A phenylalanine on one of the target's helices offers its aromatic ring to the binder, amid a largely nonpolar patch with a lysine at one edge. The target is an Lrp/AsnC family transcriptional regulator from Eubacteriales, and the binder is a helical miniprotein of 87 residues. Every structure and outcome described here is computed, and none is measured.

Target sequence: MEELLHILEKNARLPVEDIAAMMDKTPVEVAAMMDEAVEKGYIRGYEALVDWERAGVNLVEASIELHVSPRKSRGFDEIASVIASFDEVDSVLLMSGGYDLQVTIKGRSFQEIALFVAKRLSPLDDVLSTATSFVLRTYKRGGRMYQNEEADDRECTVL

Starting binder: QSEKELILVLRIGFEYLASDGPDLDIIAEFFAWAEEDEDISYLLDNNPELKELVELAKDAIEAMEREEGEEELKVLRERVKEYFKSQ

The two are predicted to dock like this:
Amino acid sequence: MEELLHILEKNARLPVEDIAAMMDKTPVEVAAMMDEAVEKGYIRGYEALVDWERAGVNLVEASIELHVSPRKSRGFDEIASVIASFDEVDSVLLMSGGYDLQVTIKGRSFQEIALFVAKRLSPLDDVLSTATSFVLRTYKRGGRMYQNEEADDRECTVL
Amino acid sequence: QSEKELILVLRIGFEYLASDGPDLDIIAEFFAWAEEDEDISYLLDNNPELKELVELAKDAIEAMEREEGEEELKVLRERVKEYFKSQ
């Protein structure tokens, strides 16, 4: 199982026959292991790593640092679950260090994200403060380099 | 609609503009939207100091579009910090 998960983490689009050859198993055995991995929650889903800027789609992405009140017996899990329930939210992480939660959001405009933070996140009773930082450029994500054709032939622009 | 929420929206915009390397087209669109937004326009009409910050932001954006704006941005940073320190 661990070997299968490592293979899929690197390339989930490999044909089952190729994975089976890599693992010295039958394709039927590998397919059953893949079904088990999803059923048991070892695999939470599949997604493409999309370079929206290169695809010509303007998306705005922000990282929001939250300080939250660890209220009573509820701890951080309750407030994190509320925040994770918002469709706009891409990730919620409990952090060690200077702030409690890191929340990432994608939107079609700056104001869409600013409104979400101000109207949906900041007013939550357990949220003490927010600090919003916008992604200016993506260099690497999910182990993949985000490069344009100009980086292959010309100098890369850096800000 | 809470006055605090709308002030936070504007604060997020000011802090983005004051950061290193903002996208000027994005932040210019934001301030244009903010001035047309009914609730924010009402807030600005009733808060002259905050309205002045928005005008400083627009001036800084225009100067930066001409590859200038160092002084305008410096003034904006100081004024934004002072305004929100008193909040």

That phenylalanine is the target's Phe110. The binder surrounds it with Ile12 and Tyr16 from helix 1 and Ile26, Ile27 and Phe30 from helix 2. Farther along the same target helix, Ala114, Leu115, Ala118 and Lys119 meet the binder's Val9, Leu8 and Glu5, while its Trp33 covers the target's Gln111 and Leu115. Each swap alters the binder, and each mutant is compared with the incumbent, the best design so far.

With Y16M, predicted affinity falls sharply. Tyr16 lies against the target's Phe110, Phe134 and Leu136, whereas the methionine mutant has no reliable placement on the target. Methionine is hydrophobic but flexible, so the likely loss is a broad, rigid ring suited to two aromatic neighbours.

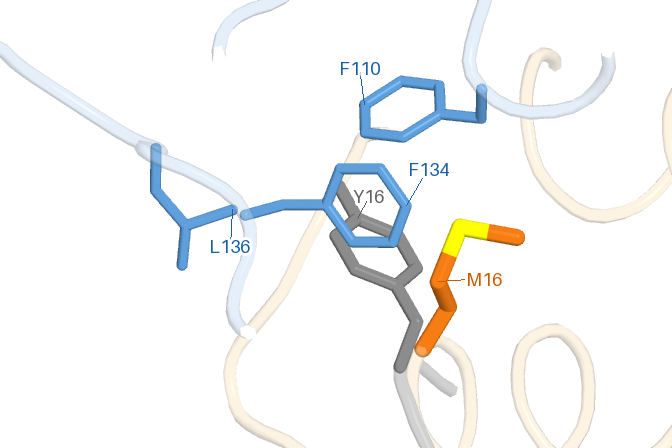
Y16M beside the target's Phe110, Phe134 and Leu136, with the old side chain gray, the new one orange and target residues blue. Only one of the repeated predictions is pictured each time, with dashes for its possible hydrogen bonds; a bond that most other predictions lack is treated as absent in the text.

The F30L mutant is far less likely to bind, by the model. Phe30 contacts the target's Phe110 and Gln111, and with leucine there the prediction cannot settle on a complex. Leucine is shorter and has no flat face, which suggests that nonpolar character alone is insufficient here.

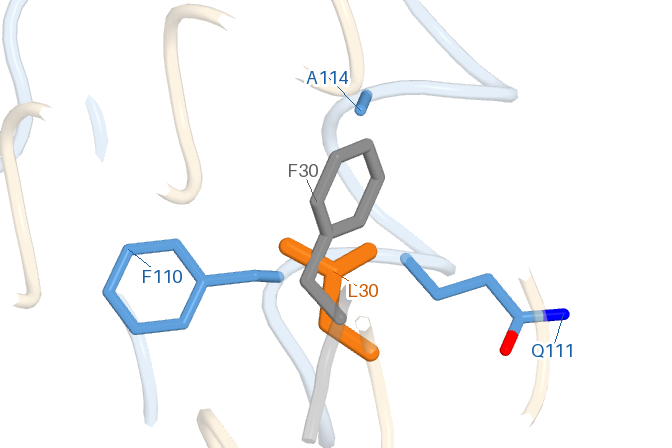
F30L with the target's Phe110, Gln111 and Ala114.

Q1S, S19T and D59E together come out ahead in the prediction. At the binder's N terminus, Ser1 forms a hydrogen bond to the target's Lys119, where glutamine made no lasting contact. Position 19, in a loop, and position 59, in helix 4, have no stable partner before or after, while the unchanged Ile26 now also reaches the target's Val60. Either new contact could help, but no swap can be credited separately. This mutant becomes the incumbent.

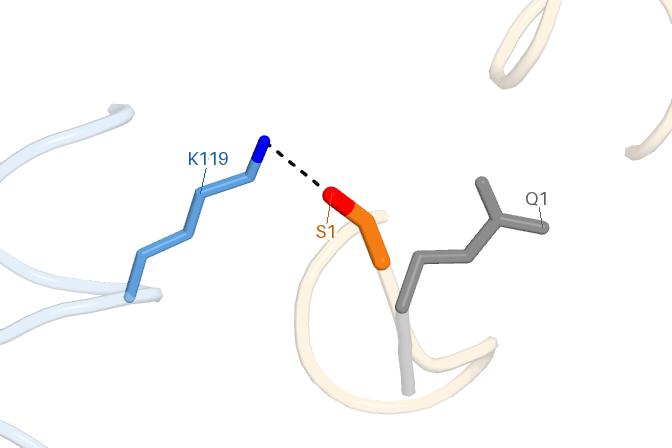
Q1S and the target's Lys119.

V9D, Y16F and E29I give what is expected to be a much weaker binder. No dependable complex emerges. Val9 sat against the target's Ala114 and Leu115, a poor environment for the charge of aspartate. Phe16 keeps the ring but drops the hydroxyl, and helix 2's Glu29 only grazed the target's Gln111. Burying a charge is a plausible cause, so we cannot tell whether the tyrosine hydroxyl matters.

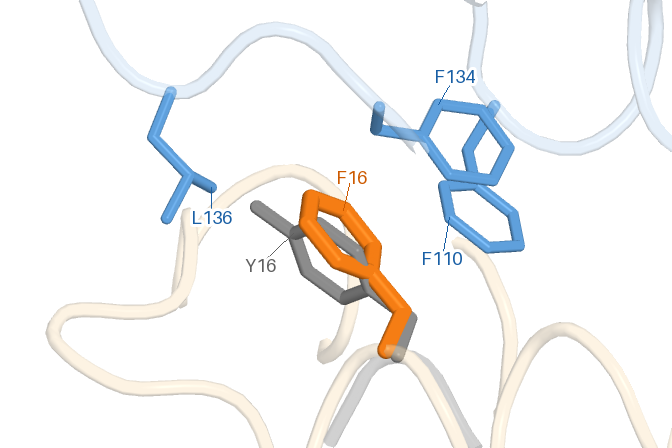
Y16F, overlaid on the incumbent's pose, with the target's Phe110, Phe134 and Leu136.

Predicted affinity rises with I26L. Both side chains touch the target's Val60 and Phe110, so the contacts alone do not explain the gain. Leucine branches one carbon farther from the backbone and generally suits helices better, which may improve the fit or steady helix 2. Leu26 is carried forward in the new incumbent.

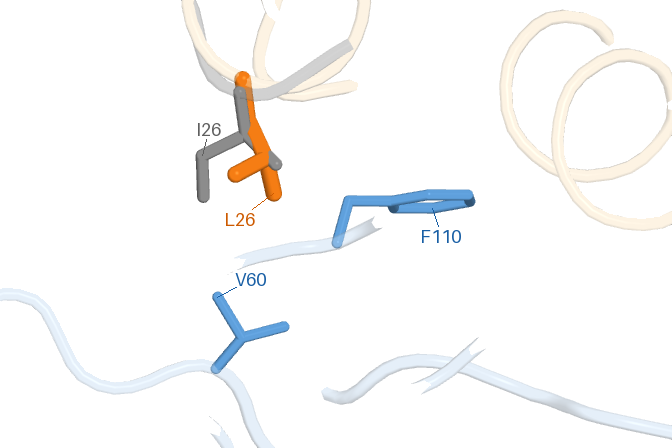
I26L with the target's Val60 and Phe110.

Combining Y16D, I27M and E29Q makes predicted affinity much lower. The model finds no convincing way to dock this mutant. Aspartate puts a small, charged group where tyrosine met the target's Phe110, Phe134 and Leu136, and methionine replaces Ile27, another partner of Phe110. Glu29 had no persistent contact to lose. The earlier result at position 16 makes Y16D a natural suspect, though it is not isolated.

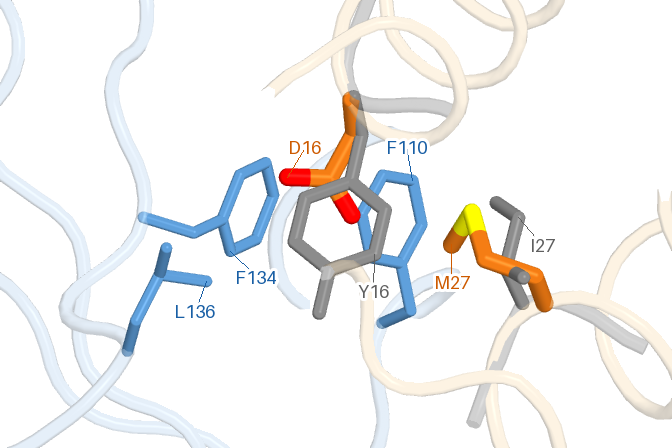
Y16D and I27M, superimposed on the incumbent's pose, near the target's Phe110, Phe134 and Leu136.

E29D, E65M and L76H leave predicted affinity about the same. These positions, in helices 2, 4 and 5, make no sustained contact with the target in either form. Even considerable changes of chemistry can apparently be tolerated away from the interface. The incumbent stays.

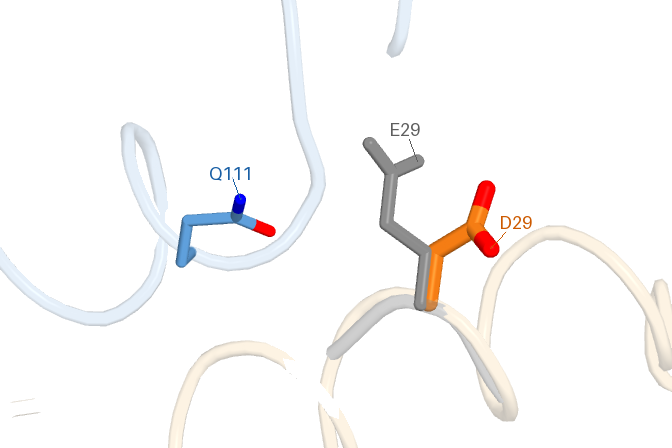
E29D and the target's Gln111.

The mutant with I12V, I27A and F30M comes out far behind in the prediction. Its position on the target is uncertain. Ile12 had touched the target's Phe110, Ala114, Val117 and Phe134, Ile27 had touched Phe110, and Phe30 both Phe110 and Gln111. Each replacement is smaller, so together they probably leave Phe110 poorly enclosed.

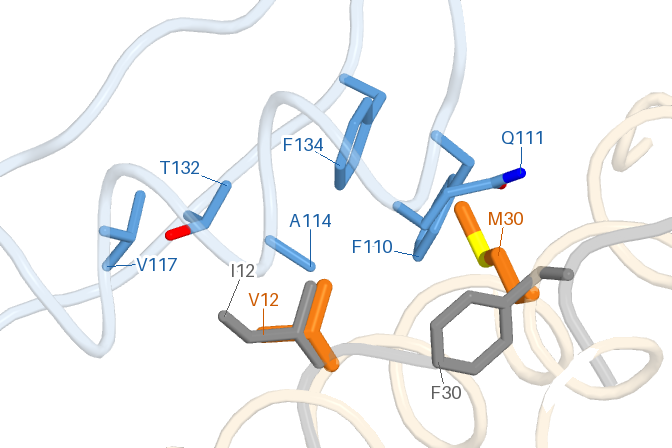
I12V and F30M, placed on the incumbent's pose, with target residues including Phe110, Gln111, Val117 and Phe134.

With E5Q, T19D and E29R, the binder is about as likely to bind as before, by the model. Gln5 keeps glutamate's contacts with the target's Ala118 and Lys119, suggesting that its similar length and shape suffice here. Asp19 gives up threonine's faint touch on the target's Leu136, and position 29 reverses its charge without finding a partner. None of these swaps is kept.

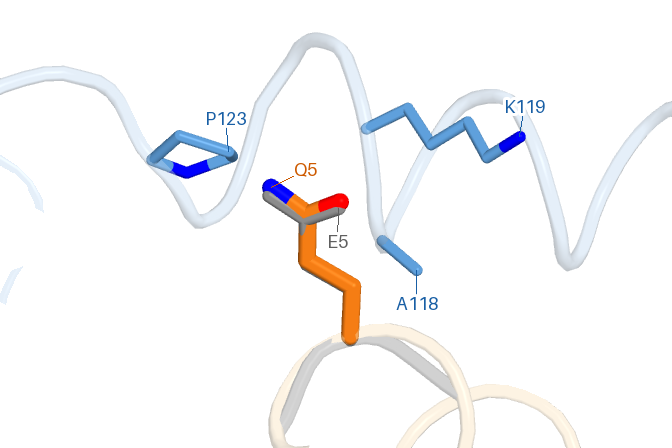
E5Q with the target's Ala118, Lys119 and Pro123.

Predicted affinity falls steeply for V9I, I12A and L26R. No trustworthy arrangement of the two proteins is found. Isoleucine adds bulk where Val9 met the target's Ala114 and Leu115, while alanine removes most of the side chain that reached from Phe110 to Val117 and Phe134. Arginine brings a charge to the nonpolar spot by Val60 and Phe110. Any of these could contribute.

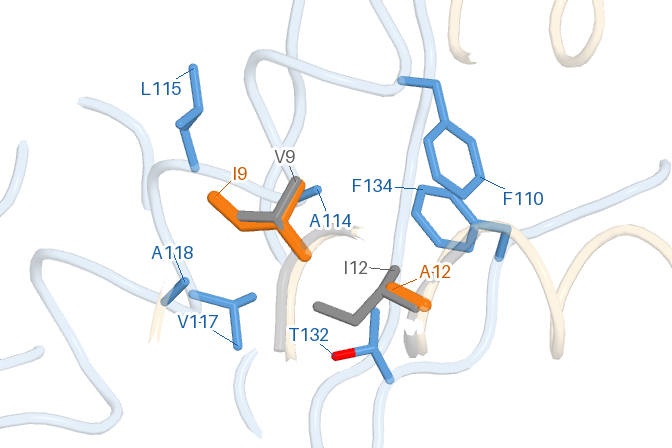
I12A and V9I, laid over the incumbent's pose, with target residues including Phe110, Ala114, Leu115 and Val117.

V9L, D20M and L26A yield a mutant expected to be a weaker binder. Leu9 adds the target's Ala118 to valine's contacts, but Ala26 loses Val60 and only brushes Phe110. Met20, in the loop, skims the target's Leu136 just as aspartate did. Elsewhere, the binder's Glu5 trades Lys119 for Pro123, and its Tyr16 loses Leu136. The extra contact at position 9 seems not to make up for the thinner packing elsewhere.

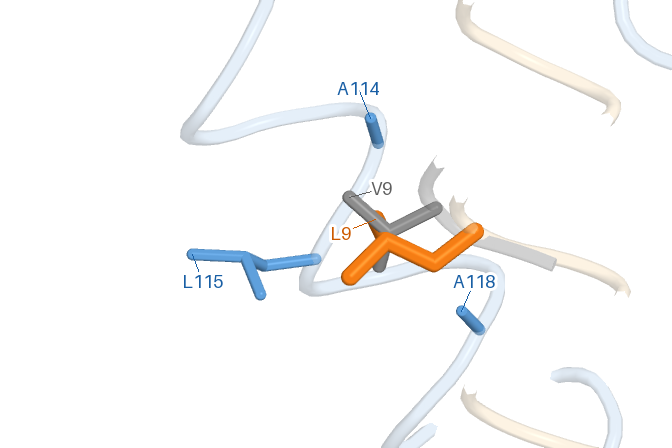
V9L with the target's Ala114, Leu115 and Ala118.

For T19S, D23N and L26I, predicted affinity is much lower. Ile26 retains the target's Phe110 but loses Val60, and Ser19 no longer grazes Leu136. Loop position 23 has no stable contact as either aspartate or asparagine. The direction agrees with the earlier preference for leucine at 26, but these modest contact changes do not explain so large a drop.

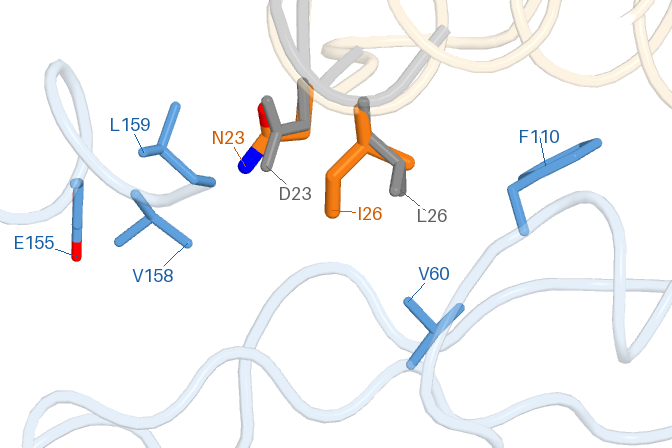
L26I and D23N with target residues including Val60, Phe110, Val158 and Leu159.

E5N, Y16W and F30W make the binder much less likely to bind, by the model. The binder shifts on the target. Trp30 adds the target's Ala114 and Phe134 to phenylalanine's contacts, but Trp16 keeps only Phe134. Asn5 hydrogen bonds to the backbone of Ala118 and touches Ser122 in place of Lys119, which now forms a salt bridge with the binder's Asp39.

Meanwhile the binder's Leu8 loses Ala118, Val9 loses Leu115 and Ile12 loses Phe110. The larger rings may be pushing helix 1 out of position, and the new polar bonds do not appear to compensate.

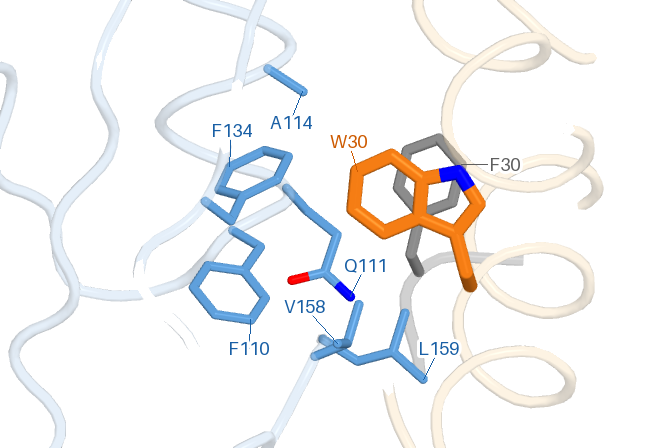
F30W with target residues including Phe110, Gln111, Ala114 and Phe134.

L8G, I12F and L26F come out well behind in the prediction, by a large margin. The model cannot place this mutant with any certainty. Glycine removes the side chain that covered the target's Ala118 and tends to destabilize a helix. The two phenylalanines replace aliphatic partners of the target's Phe110 and may crowd it, so an aromatic target residue need not welcome more rings.

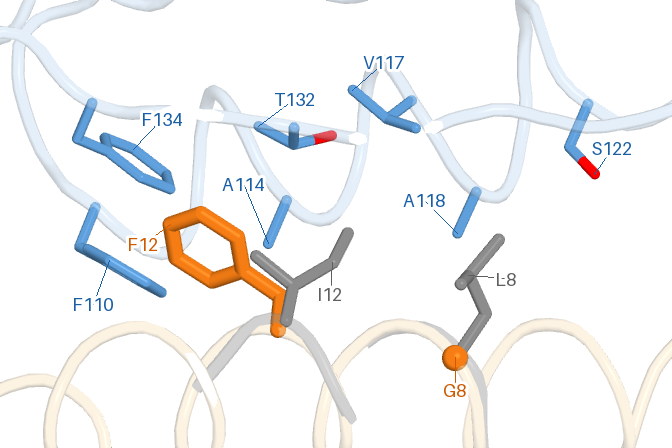
I12F and L8G, overlaid on the incumbent's pose, with target residues including Phe110, Val117, Ala118 and Phe134.

With L6D, L76F and S86K, the mutant is expected to be a stronger binder. Leu6, in helix 1, had no regular partner, whereas Asp6 forms a salt bridge with the target's Lys119. The neighbouring Glu5 also gains contact with the target's Pro123. Positions 76 and 86, in helix 5, remain off the interface. Charge pairing at the rim is the simplest explanation, although L6D is not tested alone. All three swaps enter the incumbent.

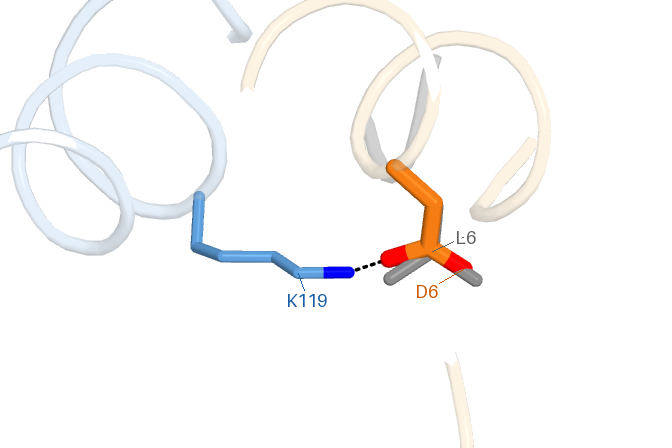
L6D and the target's Lys119.

V9I, G13M and M64H cause a large fall in predicted affinity. Ile9 adds the target's Ala118 to its contacts, and Met13 presses against Phe110, which glycine scarcely reached. Position 64, in helix 4, stays clear of the target. However, the binder's Ile12 loses Phe110, and Glu5 and Asp6 both lose their salt bridges to Lys119. Added bulk on this face of helix 1 may keep it from seating closely, and the incumbent stands.

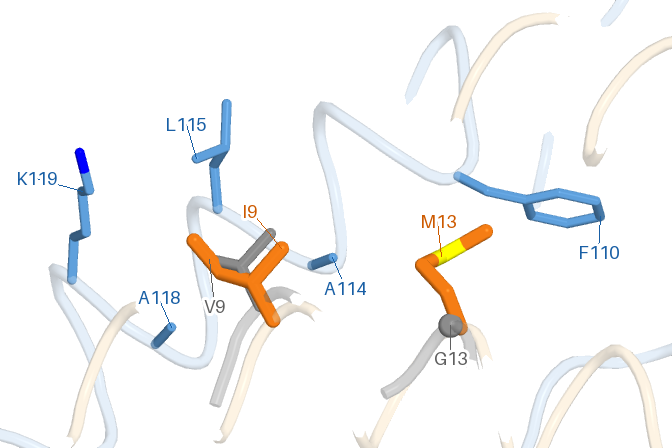
V9I and G13M with target residues including Phe110, Ala114, Ala118 and Lys119.

The best design overall carries Q1S, L6D, S19T, I26L, D59E, L76F and S86K. Its predicted affinity is much higher than the starting binder's, and its interface is modelled with confidence.

Final binder: SSEKEDILVLRIGFEYLATDGPDLDLIAEFFAWAEEDEDISYLLDNNPELKELVELAKEAIEAMEREEGEEELKVFRERVKEYFKKQ

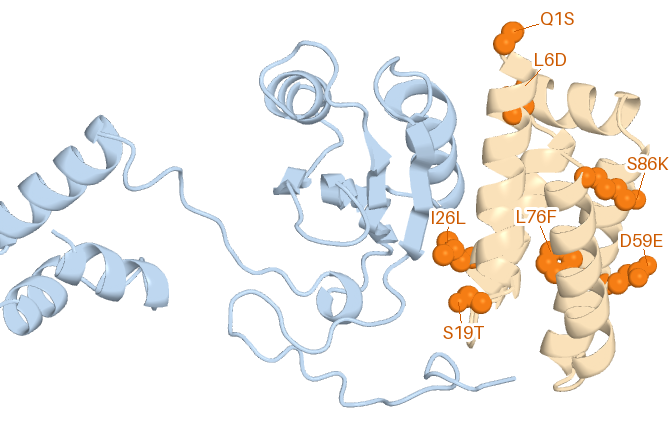
The whole final complex, with the target pale blue, the binder pale orange and the side chains that differ from the start as orange spheres.

For this target, the predictions favor a closely fitted hydrophobic enclosure around its Phe110. On the binder, that means Tyr16 and Phe30 as the rings, leucine at 26 reaching the target's Val60, and isoleucines at 12 and 27. Single swaps support the choices at 16, 26 and 30, while the evidence for 12 and 27 comes only from combinations. Along the target helix, the favored design keeps Gly13 and Val9 compact, Leu8 over Ala118, and Trp33, which is never varied, over Gln111 and Leu115.

At the rim, the predictions favor acidic side chains facing the target's Lys119. Asp6 and Glu5 both pair with it in the final model, though glutamine at 5 is tolerated in an earlier design and the Ser1 hydrogen bond is not among the final contacts. The changes to avoid, by the model, are replacing either ring with an aliphatic chain and, less certainly, putting charges into the nonpolar patch, shrinking the side chains around Phe110, or adding bulk that gains a local contact at the expense of the fit along helix 1.